# Mutating a minibinder against a Saccharibacter DUF1834 family protein

The target is a DUF1834 family protein from Saccharibacter.

Target sequence: MAQGDRYAANRTTTNIQLTPTEPQIMKALGDWLETVLPSGWVVLQAQQNRATPPLPPFALMQIISRKRKATNSREYHDQSVTIIQSLIMSIQVTLYGTGAGDGAVQLNTAWRDHDAVAFFRDVLPEAAPLYGSEPRQHPFTTAEKQYEDTWSLDLALHVNSRITRPVESAKELTMTAESADKLLTKTETLS

Starting binder sequence: MTLEIAKDNLAYLKEVYLEKKDDDPEAEEQFFDGMRNVMWYVFGDLSKEEFQAEYDRHFAWLEAQ

A model of the two together, with the target as the first chain:
């Protein structure tokens, strides 16, 4: 029966928690969009496919791609290791309704501002705004509706995905001394 | 974002730039937008002069490629 305890411990120690999760990322981005878009804009994730979409104005978020760096980083602790993957997510935001063009410009402008970085630093520190595409207009026409104003842009996020799992003892620390001289000397940070 | 993660993120932005530079006219702007945001994330309140000095250092790296 001692083996059962070790198997049970292994089962519990393999309960890996990935952070941030996709819902956490999309909530943070949606919350940010709400701080930029004018009152009255509804923000949705593009998995809603009910018979009745909301009335304009509204914005849809859709993940287009995830591109990850081939090599992960590791942080070792006394009884755990954290594996860190660097990835860039591209998320398309599509605006429907009167004012969509101005809204797309507002998002593009705000995404490139220090306040967007500060927002994510406070709300979801594993993610940061990177860059965005120029807004693009897309005519939207239905059989029973007139042409609606529709604009989209792509927002890129840098995401550091973290997986922490236990280890039996401290292992050899993986430390790199290279690249330290490539930073400014004000602090141990990126300066 | 820690110093080690910021170094890793910048290294990745450089990799992406090198993959795109010959085919994507927005690659250079995207690199500098991303680099700027990483710097704001880590350092926050850099003076305009300090920020410009770092910008110029990474731009020099870019031109050497």
């Amino acid at each position: 029966m001692a083996q059962g305890d070790r198997y049970a411990a292994n089962r519990t120690t393999t309960n890996i928690q990935l952070t941030p999760t996709e819902p956490q990322i999309m909530k943070a981005l949606g919350d940010w969009l709400e701080t930029v878009l004018p009152s009255g804009w509804v923000v949705l994730q593009a998995q809603q496919n009910r018979a009745t979409p909301p009335l304009p104005p509204f914005a849809l978020m859709q993940i287009i791609s995830r591109k990850r760096k081939a090599t992960n980083s590791r942080e070792y602790h006394d009884q755990s290791v954290t594996i860190i993957q660097s990835l860039i997510m591209s998320i398309q935001v599509t605006l429907y309704g009167t004012g969509a063009g101005d809204g797309a410009v507002q998002l593009n402008t705000a995404w490139r501002d220090h306040d967007a970085v500060a927002f994510f630093r406070d709300v979801l520190p594993e993610a940061a705004p990177l860059y965005g595409s120029e807004p693009r207009q897309h005519p939207f026409t239905t059989a029973e509706k007139q042409y609606e104003d529709t604009w989209s842009l792509d927002l890129a996020l840098h995401v550091n995905s973290r997986i922490t799992r236990p280890v039996e003892s401290a292992k050899e620390l993986t430390m790199t001394a290279e690249s330290a001289d490539k930073l400014l000397t004000k602090t141990e940070t990126l300066s | 974002m820690t110093l080690e993660i910021a170094k890793d993120n910048l290294a990745y932005l450089k990799e992406v730039y090198l993959e795109k530079k010959d085919d994507d006219p927005e690659a250079e702007e995207q690199f500098f937008d991303g680099m700027r945001n990483v710097m704001w994330y880590v350092f926050g309140d850099l003076s305009k002069e300090e920020f410009q000095a770092e910008y110029d250092r990474h731009f020099a790296w870019l031109e050497a490629q």

All structures and binding effects described here are computed predictions, and none has been measured.

## 1. E to K at position 26

Binder E26, in helix 2, only grazes target E134. Changing it to K is predicted to be tolerated, with no clear gain. K26 stays just as peripheral, which probably explains why the charge reversal matters little. The starting binder remains the working design.

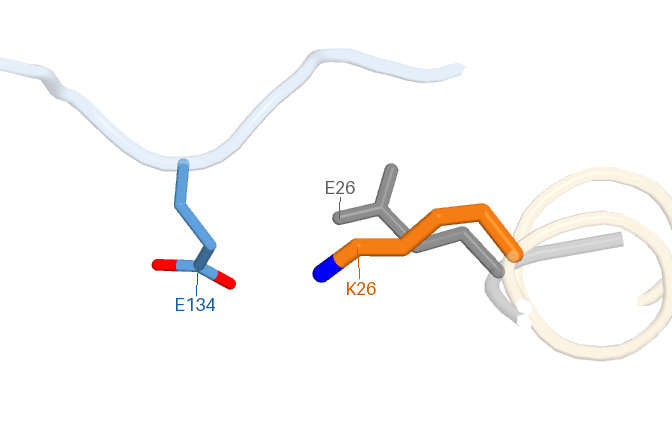
E to K at position 26 near target E134, with the old side chain gray, the new one orange and the target blue. In every panel, a dashed line is a polar contact in that particular model; a bond that most other predictions lack is treated as absent in the text.

## 2. W to T at position 40 and Y to I at position 41

In binder helix 2, W40 rests against target D113, H114 and V117. Its neighbor Y41 contacts target V117, R121, P125 and A128, with hydrogen bonds to R121 and the P125 backbone. The paired change to T and I is predicted to be severely damaging and is dropped. No reliable binding arrangement emerges. The small, branched side chains probably cannot cover the same surface, though their separate effects are unknown.

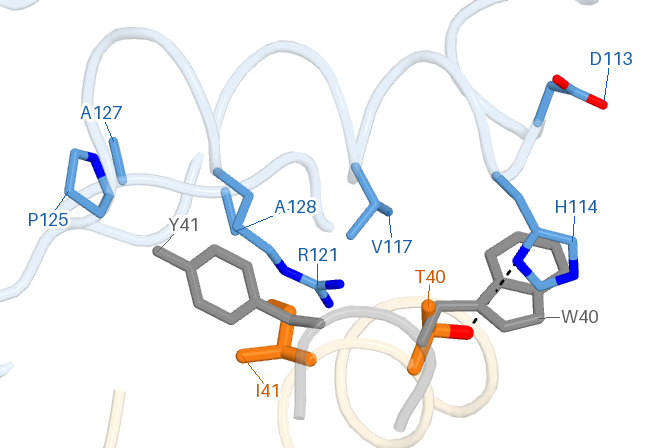
W to T at position 40 and Y to I at position 41, with target H114, V117, R121 and P125.

## 3. W to F at position 40

This variant changes only binder W40, placing F where the indole meets target D113, H114 and V117. The mutation is expected to reduce affinity, so W stays. The binder's placement becomes uncertain, suggesting that a smaller aromatic ring is not enough for this patch.

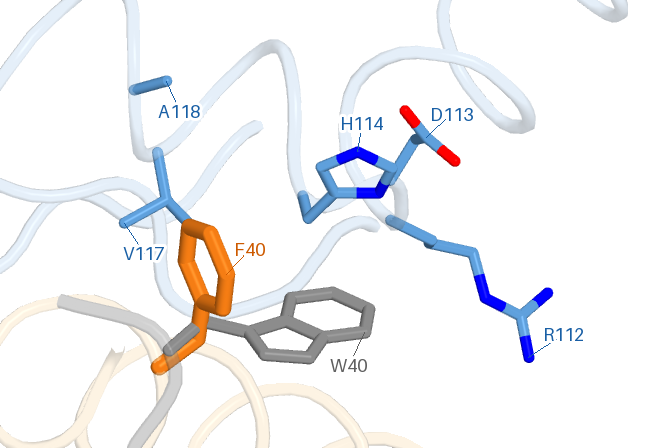
W to F at position 40, beside target D113, H114 and V117.

## 4. L to F at position 10

Binder L10, in helix 1, has no consistent contact with the target. F is computed to be neutral here and is not adopted. It also makes no lasting contact, but the binder shifts. Binder N9 trades hydrogen bonds to target S86 and N160 for bonding to K69, and binder L13 reaches target Y131. Gains and losses may roughly cancel.

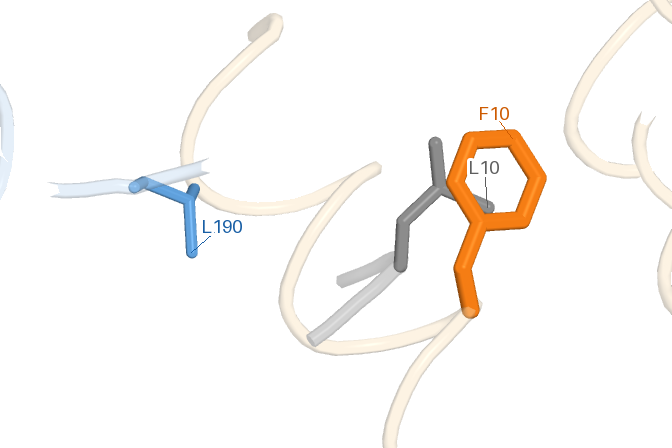
L to F at position 10, with target L190.

## 5. G to L at position 44

Binder G44 lies in the loop after helix 2, just within reach of target H114 and R121. Predicted binding is essentially unchanged with L, and the working design keeps G. L44 merely brushes target R121, so its added bulk probably buries little surface.

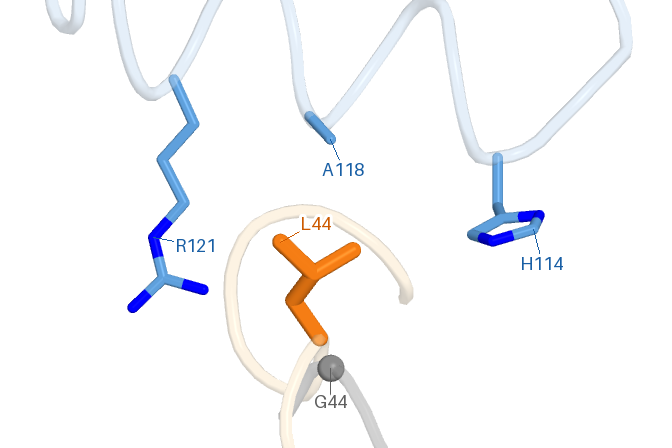
G to L at position 44, near target H114, A118 and R121.

## 6. D to Q at position 8

In helix 1, binder D8 lies against target K69 and forms a salt bridge with it. Substituting Q is predicted to impair binding, and the variant is set aside. Its modelled complex is too uncertain to show new contacts, but removing a negative charge beside the lysine is a plausible cause.

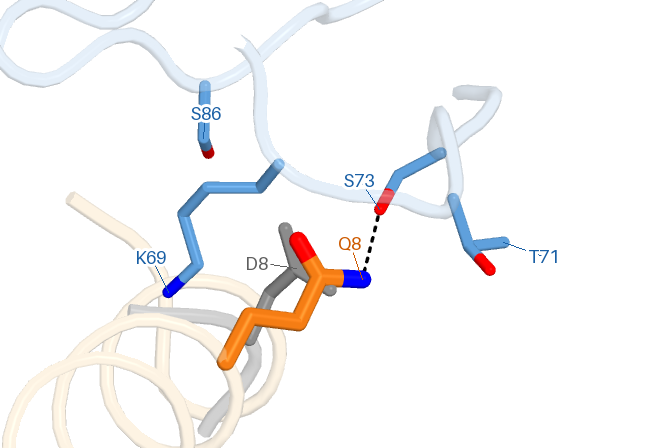
D to Q at position 8, with target K69, T71, S73 and S86.

## 7. V to E at position 16 and Y to L at position 41

Binder V16, in helix 1, skims target K67 and I88, while binder Y41 sits among target V117, R121, P125 and A128. Together the mutations are computed to be unfavorable, and neither is kept. The binder finds no dependable placement. Losing the tyrosine ring and hydroxyl may be responsible, but so may the new charge at position 16.

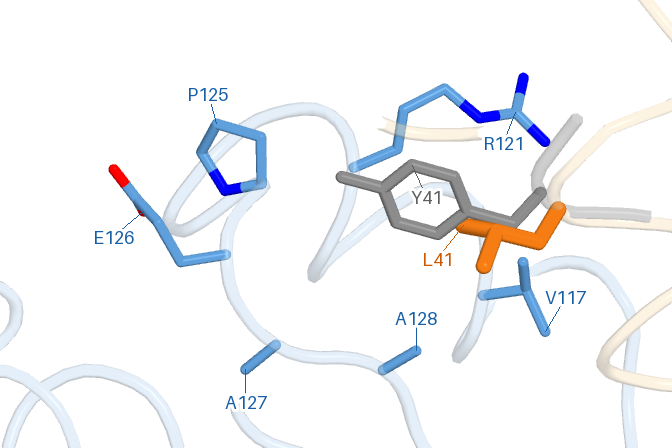
Y to L at position 41, with target V117, R121, P125 and A128.

## 8. Y to N at position 12

Binder Y12, in helix 1, spans target K67, R68, K69, S86, L87 and I88, and hydrogen-bonds to the K67 backbone. The much smaller N is predicted to be tolerated, leaving the working design as it is. N12 touches target K69 and I88 and hydrogen-bonds to the backbones of K69 and S86. These polar contacts may make up for the lost packing.

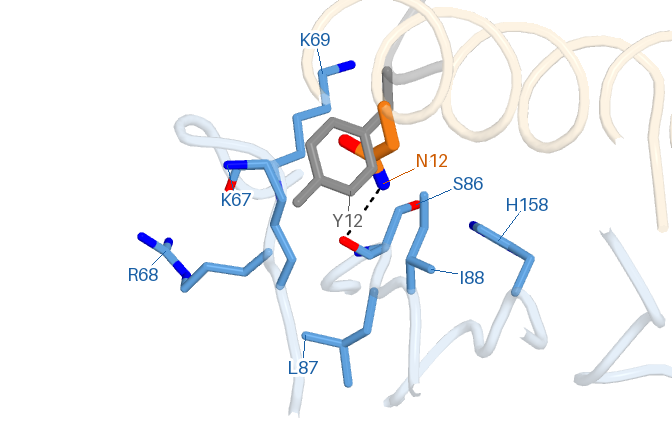
Y to N at position 12, with target K67, K69, S86 and I88.

## 9. Y to L at position 12

The same binder Y12, lying across target K67 to K69 and S86 to I88, now becomes L. This is predicted to improve binding, and the variant becomes the working design. L12 covers the same residues without the hydrogen bond. Binder L13 also gains contact with target Y131, and binder E26 bonds to the target E134 backbone. Leucine may fit the nonpolar parts of this surface more compactly, letting the helices settle.

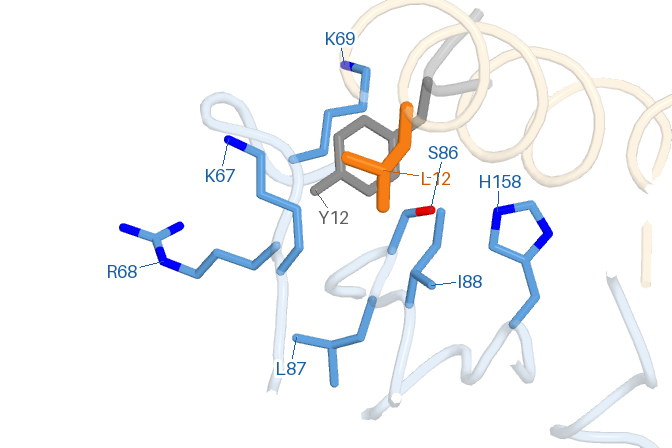
Y to L at position 12, with target K67, R68, K69, S86, L87 and I88.

## 10. F to M at position 59

Binder F59 belongs to helix 3 and makes no sustained contact with the target. M at this position is expected to enhance affinity and is carried forward. It does not engage the target either, so the contacts leave the gain unexplained.

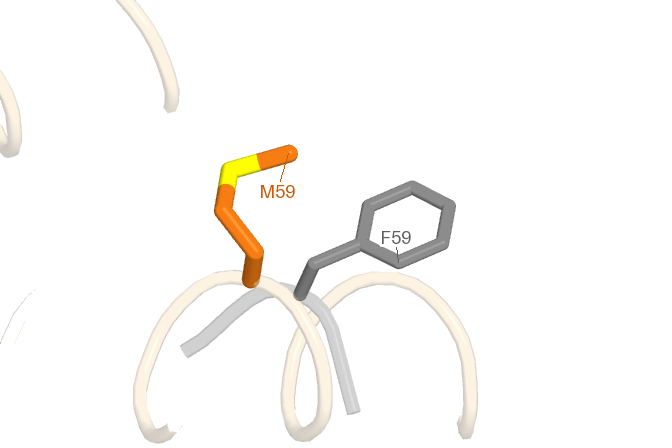
F to M at position 59, with no target residue close enough to show.

## 11. K to E at position 48

Binder K48, also in helix 3, has no regular partner on the target. Reversing its charge is computed to be favorable, and E48 joins the working design. The glutamate finds no partner either. Elsewhere, binder F43 meets target K186, and binder R36 approaches the similarly charged target R112. A more negative binder may suit this lysine- and arginine-rich site at long range.

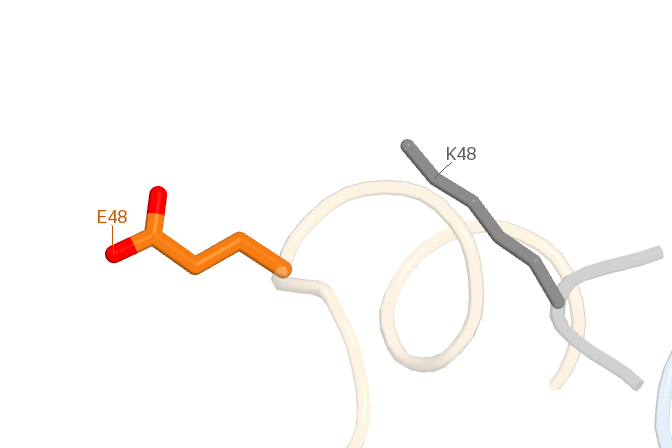
K to E at position 48, with the old binder superimposed on the new pose and no target residue near enough to draw.

## 12. K to E at position 20

In helix 1, binder K20 makes only glancing contact with target Y131. The change to E is predicted to be damaging, so K stays. E20 forms a salt bridge with target K67, but binder L12 loses contact with that lysine, and binder I5 with target I84. The new pairing may come at the expense of more useful packing.

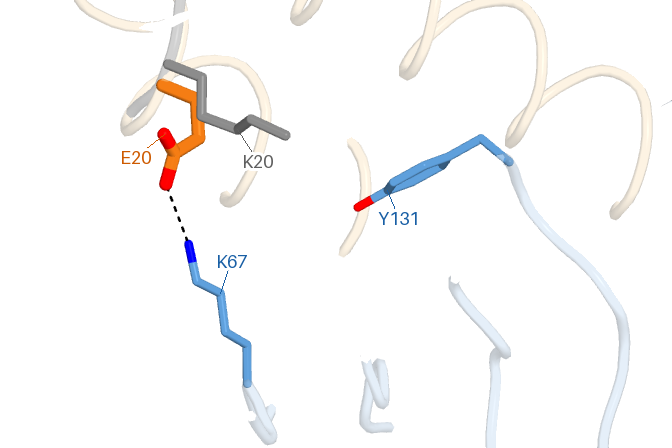
K to E at position 20, with target K67 and Y131.

## 13. I to E at position 5 and M to F at position 35

Binder I5, in helix 1, leans on target I84 and N160, whereas binder M35, in helix 2, has no stable target contact. The combination is predicted to be advantageous, and both mutations enter the working design.

E5 keeps the old packing and adds a salt bridge to target R162, while F35 stays out of the interface. Binder E15 and D45 gain salt bridges to target K67 and R121, respectively, although binder D8 loses its bridge to target K69. Better charge pairing is a plausible reason, but neither mutation can be credited alone.

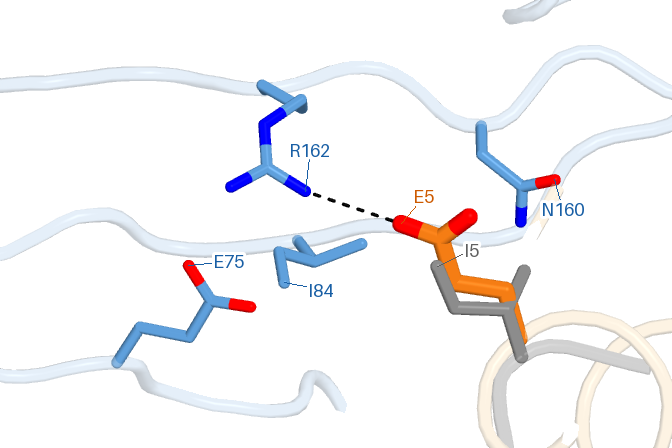
I to E at position 5, with target E75, I84, N160 and R162.

## 14. W to S at position 40

Binder W40, still covering target D113, H114 and V117, becomes S. This is expected to reduce affinity sharply, and W is retained. S40 hardly reaches the target, and neighboring binder Y41 loses its hydrogen bonds to target R121 and P125. The large indole probably both buries surface and holds its neighbor in place.

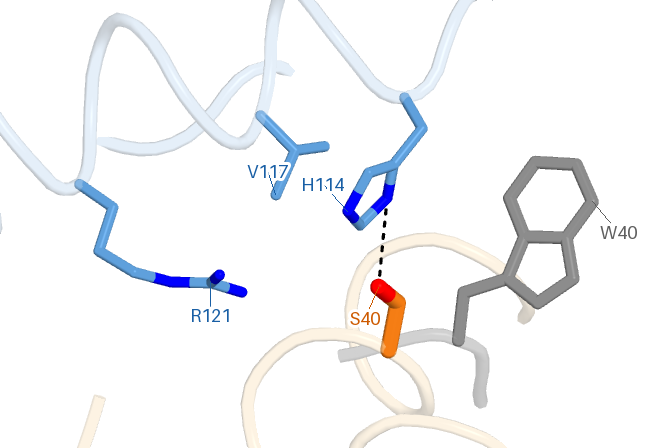
W to S at position 40, with the old binder superimposed on the new pose beside target H114, V117 and R121.

## 15. E to D at position 15

Binder E15, in helix 1, forms a salt bridge with target K67. Shortening it to D is predicted to be tolerated, and the working design keeps E. D15 loses the bridge, which therefore seems to contribute little, perhaps because binder E19 pairs with the same lysine.

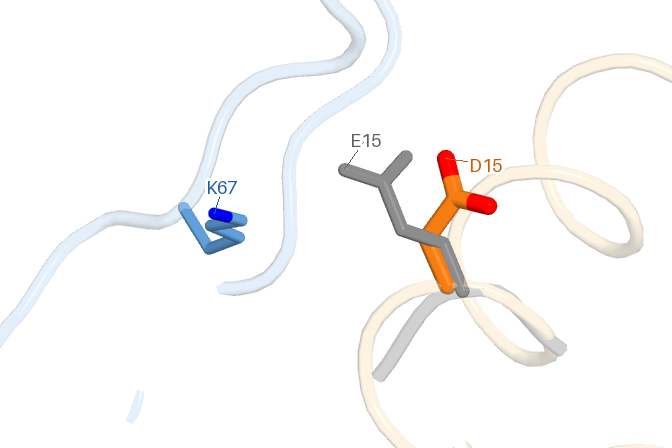
E to D at position 15, with target K67.

## 16. L to A at position 12 and Y to Q at position 41

Binder L12 contacts target K67, R68, K69, L87 and I88, and binder Y41 contacts target V117, R121, P125 and A128. Replacing them with A and Q is computed to be highly unfavorable, and the variant is discarded. A12 retains only target I88, and Q41 only target A128. Weakened packing on both helices probably explains the loss, though each mutation's share is unknown.

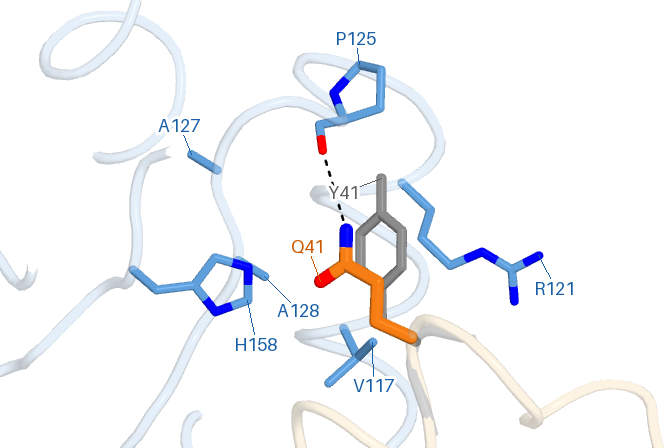
Y to Q at position 41, with target V117, R121, P125 and A128.

## 17. L to V at position 12

Here binder L12 alone changes, putting V at its site against target K67 to K69, L87 and I88. The mutation is predicted to impair binding and is not kept. V12 touches target K69, I88 and H158 but misses K67, R68 and L87. Binder N9 also loses hydrogen bonds to target S86 and H158. Valine seems too short, and its side chain cannot compensate with hydrogen bonds as asparagine's may.

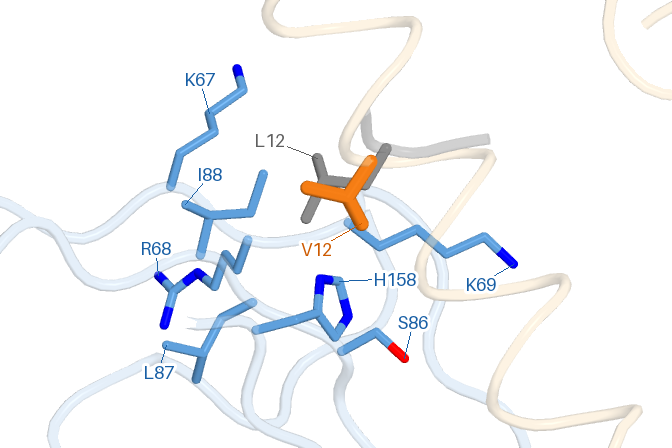
L to V at position 12, with target K67, K69, I88 and H158.

## 18. L to F at position 12 and D to E at position 45

Binder L12 sits against target K67 to K69, L87 and I88, while binder loop residue D45 pairs with target R121. Enlarging both is predicted to be strongly damaging, so the working design stands.

F12 keeps the leucine's partners and adds target S86, but E45 loses the salt bridge and only brushes target H114. The binder shifts, with its E5 leaving target I84 and its D8 leaving target K69. Either the ring's bulk or the lost bridge could be responsible.

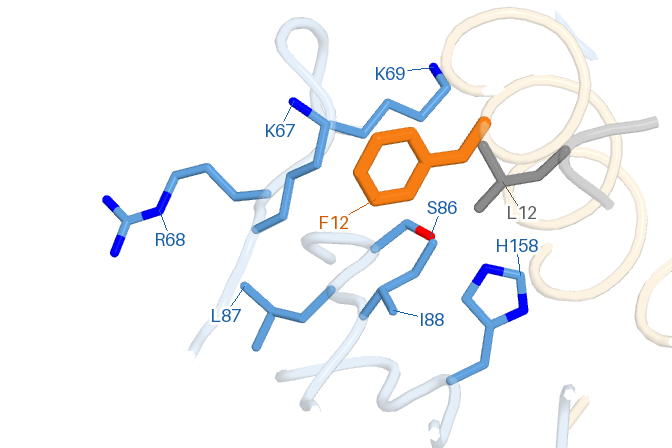
L to F at position 12, with target K67, K69, S86 and I88.

## The final design

The best design is variant 13, which is predicted to bind far better than the starting binder. It carries I to E at position 5, Y to L at position 12, M to F at position 35, K to E at position 48 and F to M at position 59, and its interface is modelled with confidence.

Final binder sequence: MTLEEAKDNLALLKEVYLEKKDDDPEAEEQFFDGFRNVMWYVFGDLSEEEFQAEYDRHMAWLEAQ

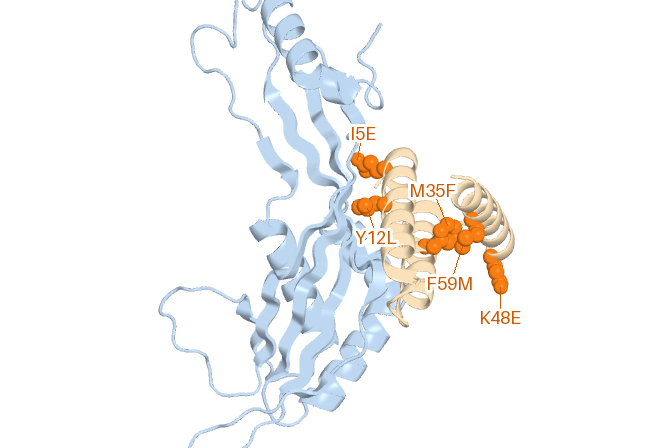
The final complex, with the target pale blue, the binder pale orange and the mutated side chains as orange spheres.

## What the target wants from a binder

On binder helix 2, the predictions favor W40 against target D113, H114 and V117, where even F falls short. They also appear to favor Y41 beside it, although its replacements all come with a second mutation. Binder D33 pairs with target R112, and binder N37 bonds to the backbone of target P129 and L130, but neither position is varied.

On binder helix 1, the predictions favor L12 across target K67 to K69, L87 and I88, ahead of Y, N or V. They prefer D to Q at position 8, near target K69. Binder N9, also never varied, hydrogen-bonds to target S86, H158 and N160.

Acidic binder residues generally suit this basic site in the models, including E5 facing target R162, whose predicted benefit is seen only together with F35. Away from the interface, binder E48 and M59 are favored too. The predictions argue against shrinking binder W40, putting a short nonpolar side chain at position 12, or gaining a salt bridge at the cost of packing, as with E at position 20.